Editing a minibinder against a Treponema LuxR-family regulatory protein

Target sequence: MLNNSEWEEIKIDLISLYNKKNNSSSEEIENQLLKLLVNNNKIEKLDEKLPAIQIKYILSDREIEVIKKLIDGRTNLEISESLAISISTVKKHIYNIFNKTGVSSRTQLLNLVYNIQLD

Starting binder, 67 residues: QVSPEEFQFQFIEKAREIIFAGDFEKLEKLLKYAEAVVKANDNEAREKFAAYVNGEIPLDALRELAQ

Folding the sequences together gives this model.
Amino acid sequence: MLNNSEWEEIKIDLISLYNKKNNSSSEEIENQLLKLLVNNNKIEKLDEKLPAIQIKYILSDREIEVIKKLIDGRTNLEISESLAISISTVKKHIYNIFNKTGVSSRTQLLNLVYNIQLD
Amino acid sequence: QVSPEEFQFQFIEKAREIIFAGDFEKLEKLLKYAEAVVKANDNEAREKFAAYVNGEIPLDALRELAQ
Repeated sequence: MLNNSEWEEIKIDLISLYNKKNNSSSEEIENQLLKLLVNNNKIEKLDEKLPAIQIKYILSDREIEVIKKLIDGRTNLEISESLAISISTVKKHIYNIFNKTGVSSRTQLLNLVYNIQLD
Repeated sequence: QVSPEEFQFQFIEKAREIIFAGDFEKLEKLLKYAEAVVKANDNEAREKFAAYVNGEIPLDALRELAQ
């Protein structure tokens, strides 16, 4: 799956994130970790899994729109601009999404979507 | 069974926890043992890593993978 060059890049990136953690927002760290997963995995057809997630966790249509952007690695600002809503509203949607799905991070959310069983 | 993709999700999530906890020594161990899992590239190694992730064994139990 990962070749030696890809693995070395992941190690370098994680050490860099460790060194930056006190000078970066938690959102920036979370987004970089999510990008590591996306760049190093074949993550395809996640959009096809969203209806199953919506049904299972009783998520609103707006919450699904936010999930699409979150798993693509978009920042709260980018999501707010894309959906034409305030950053505070984005944060509230993320809070509700995390509570409804039982995850506590963007990487946990990506993992949840990736592994959902399709009926 | 633990796929390579599931291993990567588990590894990144553990790395996140360790980074926010500020424990560099644990991060170095995690990286060393995860590298051994990648190089072994078999289900037994990934299942042992998953046992650590699930709280069934401690991180230091994984040192056998790096030998």

The site on this LuxR-family protein is mostly helical. Target residues W7, L14, I15, Y18, L33 and L37 offer hydrophobic surface, while K11, E30, N41, S105 and Q108 offer charges and hydrogen-bond partners. The binder faces them with its first two helices.

Every structure and outcome here is computed; none comes from a measurement. Edits always name binder residues, and each trial starts from the best design so far, called the reference.

Trial 1. Q: Binder E5 lies against target Y114, and binder I19 against target L17, Y18 and K21. Is E5K with I19F a downgrade from the reference? A: Yes, a large predicted downgrade. No reliable bound arrangement emerges, so contacts cannot show whether the reversed charge or the bulkier ring is responsible.

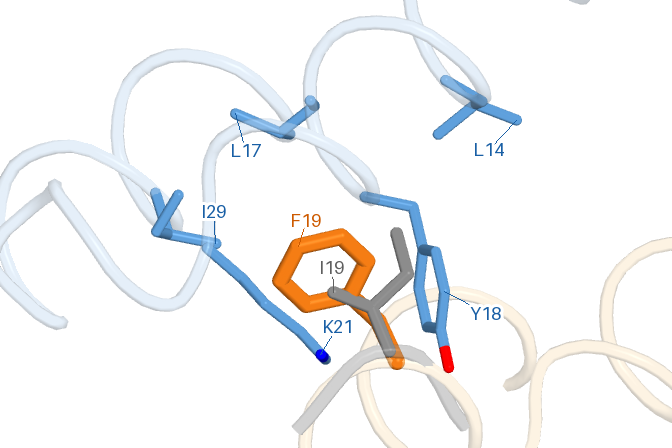
I19F beside target L17, Y18 and K21, with the old side chain gray, the new one orange and target residues blue. Dashes in these pictures mark polar contacts in a single prediction; the discussion ignores those that don't recur across predictions.

Trial 2. Q: Binder L27, in helix 2, touches target Y18. How does L27F compare with the reference in predicted affinity? A: It outperforms the reference and is carried forward. The ring keeps target Y18 and also reaches L14 and I15, probably covering hydrophobic surface that leucine is too small to span.

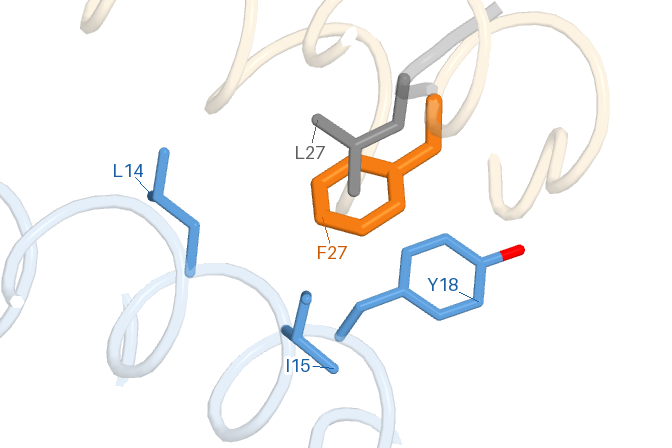
L27F with target L14, I15 and Y18.

Trial 3. Q: Binder F9 meets target L37, L110, N111 and Y114, and binder V38 meets target L2 and W7. With F9H and V38L, would the modelled binder hold more firmly? A: No, far less firmly. Its placement becomes uncertain. Polar histidine may suit the leucine-lined patch poorly, though neither edit is tested alone.

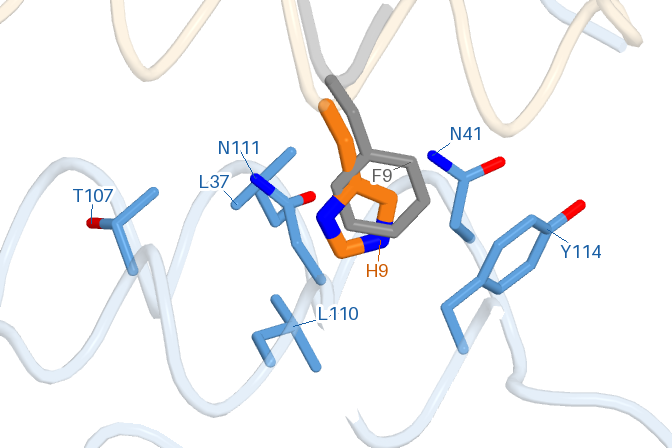
F9H with target L37, L110, N111 and Y114.

Trial 4. Q: Binder V38, in helix 2, rests on target L2 and W7. How does V38F stack up against the reference? A: Roughly level in the prediction, so valine stays. The ring adds target N4, but binder E35 loses its hydrogen bond to target W7. Gains and losses may cancel.

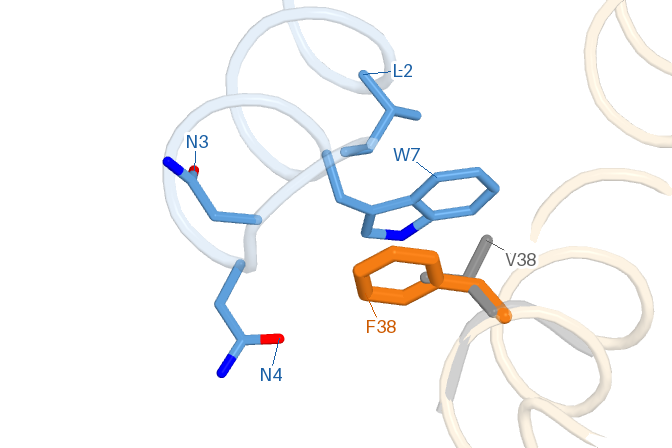
V38F with target L2, N4 and W7.

Trial 5. Q: Binder F11 touches target W7 and L14, binder R16 forms a salt bridge with target E30, and binder I19 meets target Y18 and K21. Binder K26 has no lasting contact. Should F11L, R16F, I19L and K26E together count as a downgrade? A: Yes, a predicted downgrade. The salt bridge disappears, as do hydrogen bonds from binder E13 to target S105 and T107. The new ring's packing against target I29, E30 and L33 probably cannot repay those losses.

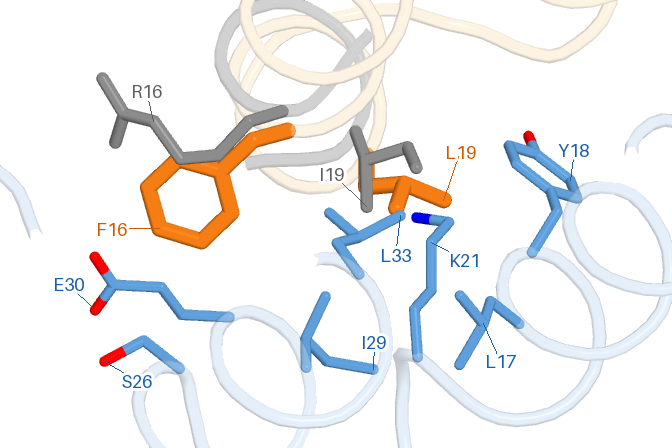
R16F and I19L with target L17, Y18, E30 and L33.

Trial 6. Q: Binder Q8 touches target L2 and hydrogen-bonds to target N41, while binder I19 meets target Y18 and K21. How does Q8E with I19Q compare in computed affinity? A: It falls far short of the reference. No dependable complex results. Burying a charge at 8 or losing hydrophobic character at 19 could each be costly.

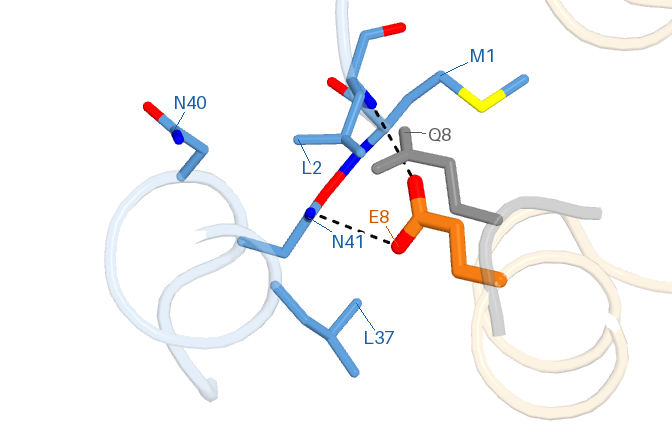
Q8E with target L2, N40 and N41.

Trial 7. Q: Binder Q8 hydrogen-bonds to target N41, and binder K32 has no regular partner. Would Q8I with K32E give a firmer predicted hold? A: No, about as firm as before, and neither is kept. Isoleucine rests against target L2 and N41, while the backbone of binder E5 now bonds to that asparagine, perhaps replacing the lost interaction.

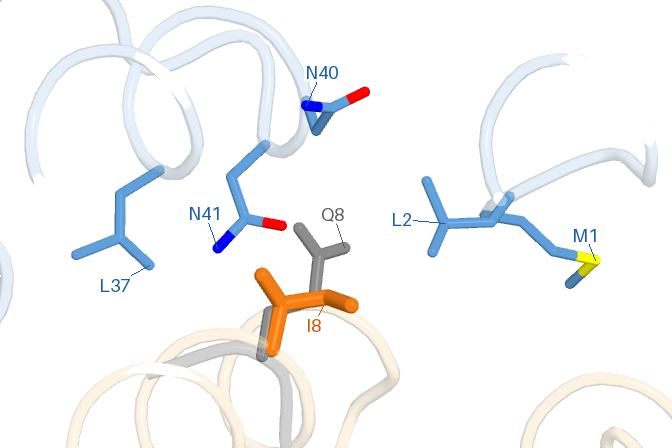
Q8I with target L2, L37 and N41.

Trial 8. Q: Binder I19 touches target Y18 and K21, and binder F20 touches target S26 and I29. How does I19V with F20Y stack up on modelled binding? A: Far behind the reference. Both positions keep their partners, and tyrosine adds a hydrogen bond to the backbone of target S26. Local contacts do not explain the drop, though losses at binder R16, L31 and E35 suggest a shifted fit.

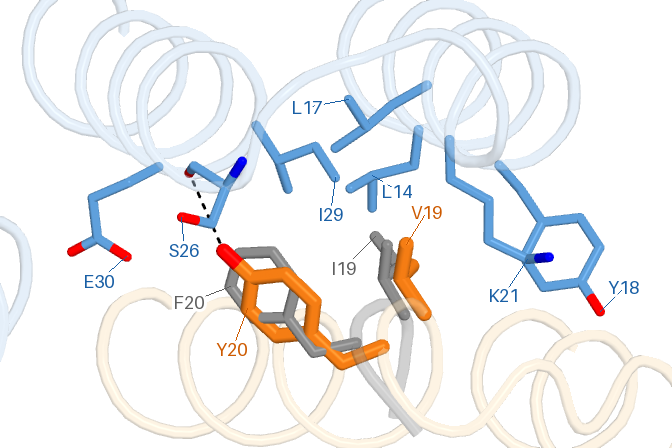
F20Y and I19V with target Y18, K21, S26 and I29.

Trial 9. Q: Binder Q8 contacts target L2 and N41, binder F11 contacts target W7 and L14, and binder A21 and E25 lack stable contacts. Is combining Q8I, F11L, A21S and E25K a downgrade? A: No, a predicted upgrade, and all four are carried forward. Binder I8 and L11 keep those neighbours, the binder E5 backbone bonds to target N41, and binder I12 gains target L36, although contacts with target L110 and Y114 go. Helix 1 may seat better, but no single edit can be credited.

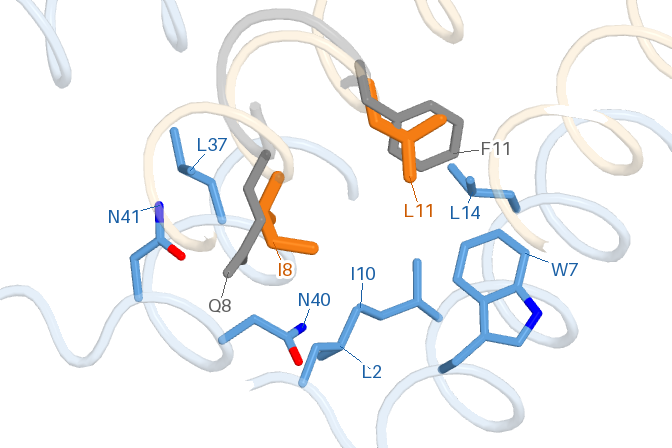
Q8I and F11L with target L2, W7, L14 and N41.

Trial 10. Q: Binder L11 and A15 touch target L14, binder F24 meets target Y18, and binder E35 forms a salt bridge with target K11. How does a variant with L11A, A15I, F24M and E35R compare in expected affinity? A: It falls far short of the reference. The binder cannot be placed reliably. Arginine may repel target K11, and resizing the side chains around target L14 may spoil the fit.

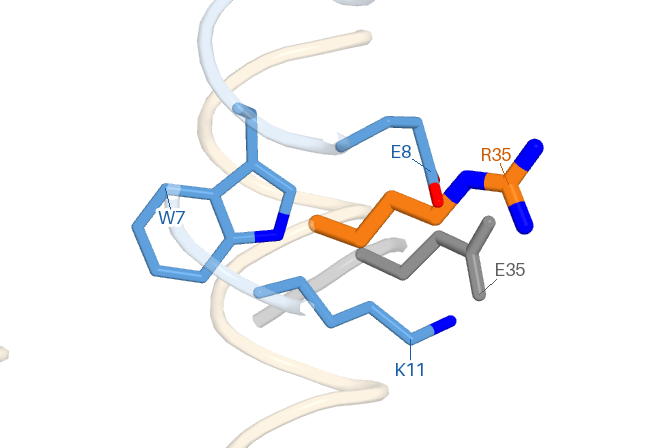
E35R with target W7, E8 and K11.

Trial 11. Q: Binder I8 touches target L2 and N41, and binder R16 pairs with target E30. Binder D23 grazes target Y18, while binder F27 covers target L14, I15 and Y18. Would I8E, R16S, D23G and F27Y tighten the predicted hold? A: No, they loosen it greatly. Glutamate bonds to target N40 and N41, and tyrosine to the target L14 backbone, but the salt bridge and the ring's contact with target I15 vanish. The new hydrogen bonds may not repay these losses and the cost of removing polar groups from water.

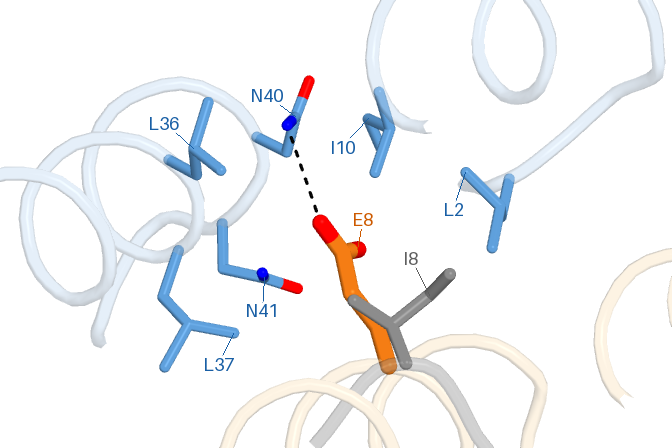
I8E with target L37, N40 and N41.

Trial 12. Q: Binder E13 hydrogen-bonds to target S105, T107 and Q108, and binder F27 spans target L14, I15 and Y18. How does E13Q with F27A stack up on computed binding? A: Far behind the reference. Glutamine only brushes target Q108 and N111, and alanine keeps only target Y18. A polar anchor and a hydrophobic one appear to weaken together.

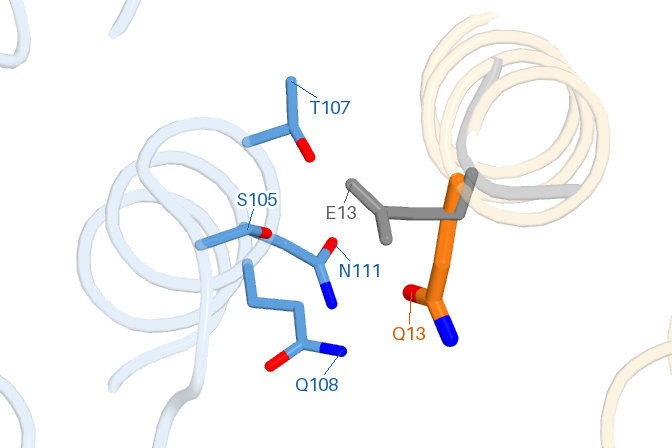
E13Q with target S105, T107 and Q108.

Trial 13. Q: Binder I57, in a loop, and A61, in helix 4, make no sustained contact with the target. Is I57V with A61E a downgrade? A: No, a computed upgrade, and both are carried forward. Neither new residue engages the target, so contacts do not explain the gain.

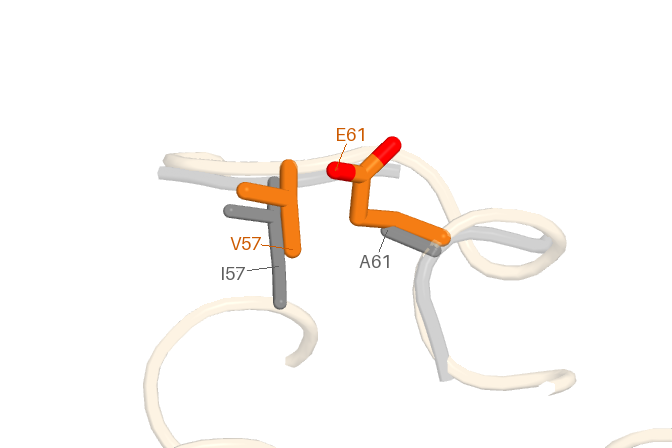
I57V and A61E, with no target residue near enough to draw.

Trial 14. Q: Binder D42, in a loop, and R63, in helix 4, also lack target partners. How does D42S with R63K compare in predicted affinity? A: It matches the reference closely and is not kept. Both positions remain off the interface, which probably accounts for the result.

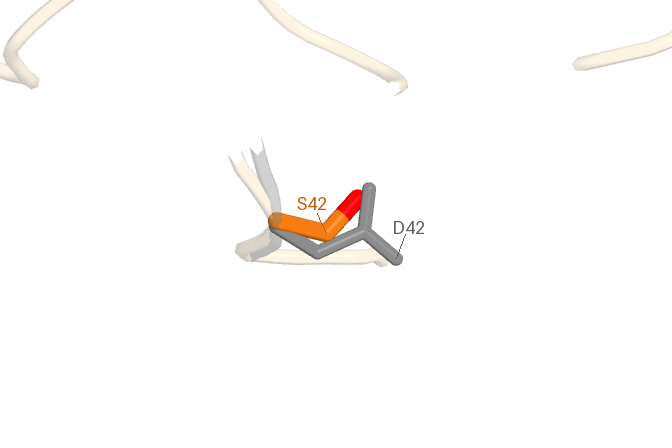
D42S, with no target residue in drawing range.

Trial 15. Q: Binder K26, in helix 2, has no persistent target contact. With K26E, would the modelled binder hold more firmly? A: No, about as firmly as before, so lysine stays. Glutamate finds no partner either, suggesting that the loss in trial 5 comes from the other edits.

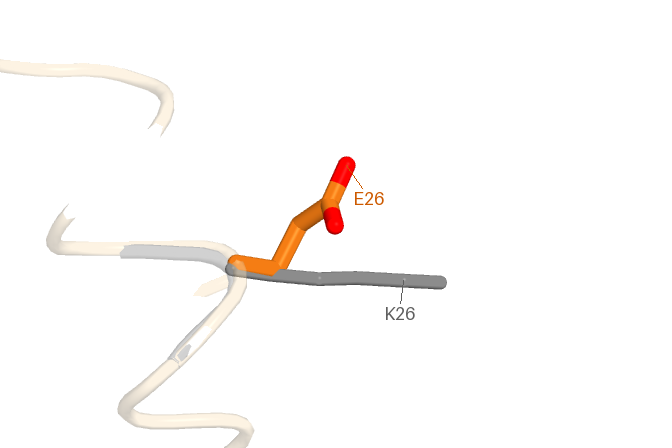
K26E, with no target residue close enough to show.

Trial 16. Q: Binder F9 now touches target L37, Q108 and N111, and binder R16 pairs with target E30. How does F9M with R16M stack up on predicted binding? A: Far behind the reference. Both methionines still contact the target, but the salt bridge goes and binder E13 loses its bond to target S105. As in trial 5, packing at 16 seems a poor substitute for charge, though losing the ring at 9 may also matter.

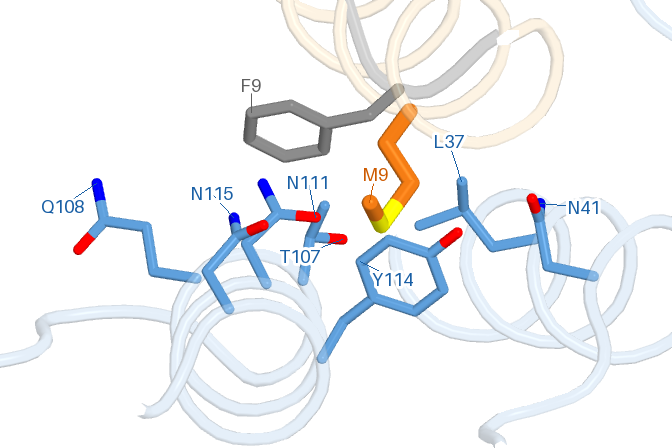
F9M with target L37, Q108, N111 and Y114.

Trial 17. Q: Binder F9 sits against target L37, Q108 and N111, and binder I19 against target Y18 and K21. Should F9Y with I19L be considered a downgrade? A: Yes, a large one in the prediction. Tyrosine loses target Q108, and leucine trades target K21 for L17 and L33. These conservative edits suggest that one or both positions are sensitive to shape.

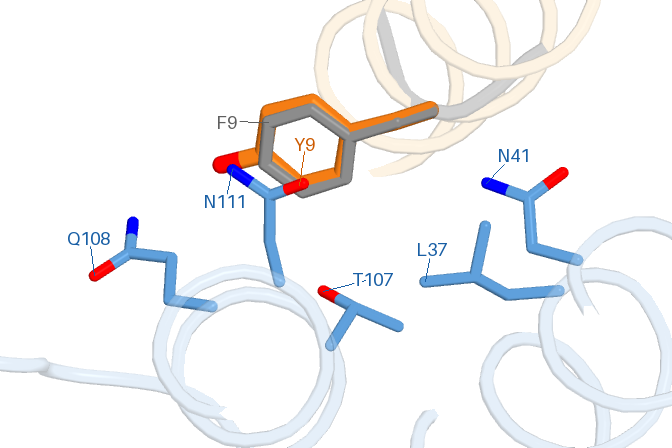
F9Y with target L37, Q108 and N111.

Trial 18. Q: The backbone of binder loop residue G22 hydrogen-bonds to target Y18, and binder F27 covers target L14, I15 and Y18. How does G22V with F27Y compare in modelled affinity? A: It falls far short of the reference. No trustworthy bound structure emerges. Valine may strain a turn suited to glycine, and tyrosine may push a hydroxyl into hydrophobic surroundings.

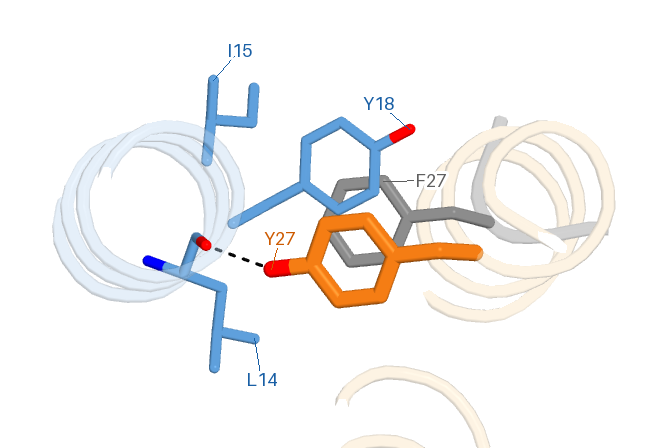
F27Y with target L14, I15 and Y18.

Trial 19. Q: Binder V38 rests on target L2 and W7, and binder K39 grazes target N4. Would V38M with K39Y give a firmer predicted hold? A: No, a weaker one. Methionine keeps the same partners, and tyrosine only skims target N4 and W7. The added bulk seems to buy little, but contacts do not explain the decline.

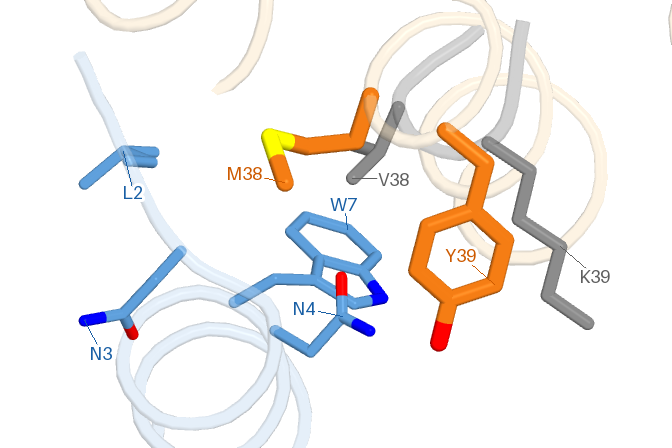
V38M and K39Y with target L2, N4 and W7.

The best design comes from trial 13 and carries Q8I, F11L, A21S, E25K, L27F, I57V and A61E. It is predicted to be far better than the start, with a confidently modelled interface.

Final sequence: QVSPEEFIFQLIEKAREIIFSGDFKKFEKLLKYAEAVVKANDNEAREKFAAYVNGEVPLDELRELAQ

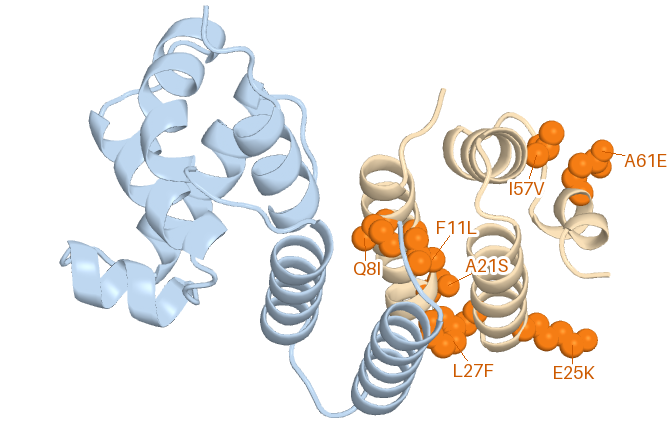
The final complex, with the target pale blue, the binder pale orange and side chains that differ from the start as orange spheres.

The predictions favor a closely fitted hydrophobic face with specific polar contacts. The clearest preference is phenylalanine at binder 27, spanning target L14, I15 and Y18. Evidence from combined edits supports I8, F9, L11, I19 and F20 on the binder, while its I12, A15, F24, L31, A34 and V38 complete the face. For polar contacts, the predictions favor keeping binder R16 opposite target E30, binder E13 beside target S105 and Q108, binder E35 opposite target K11, and the binder G22 backbone bonded to target Y18.

They argue against removing those charges or putting tyrosine in place of the interface phenylalanines. Every variant replacing binder F9, R16 or I19 fares worse, though always with other edits present. Extra bulk at binder 38 brings no predicted benefit, and an added hydrogen bond is no assurance of a better design when packing or a salt bridge is lost with it.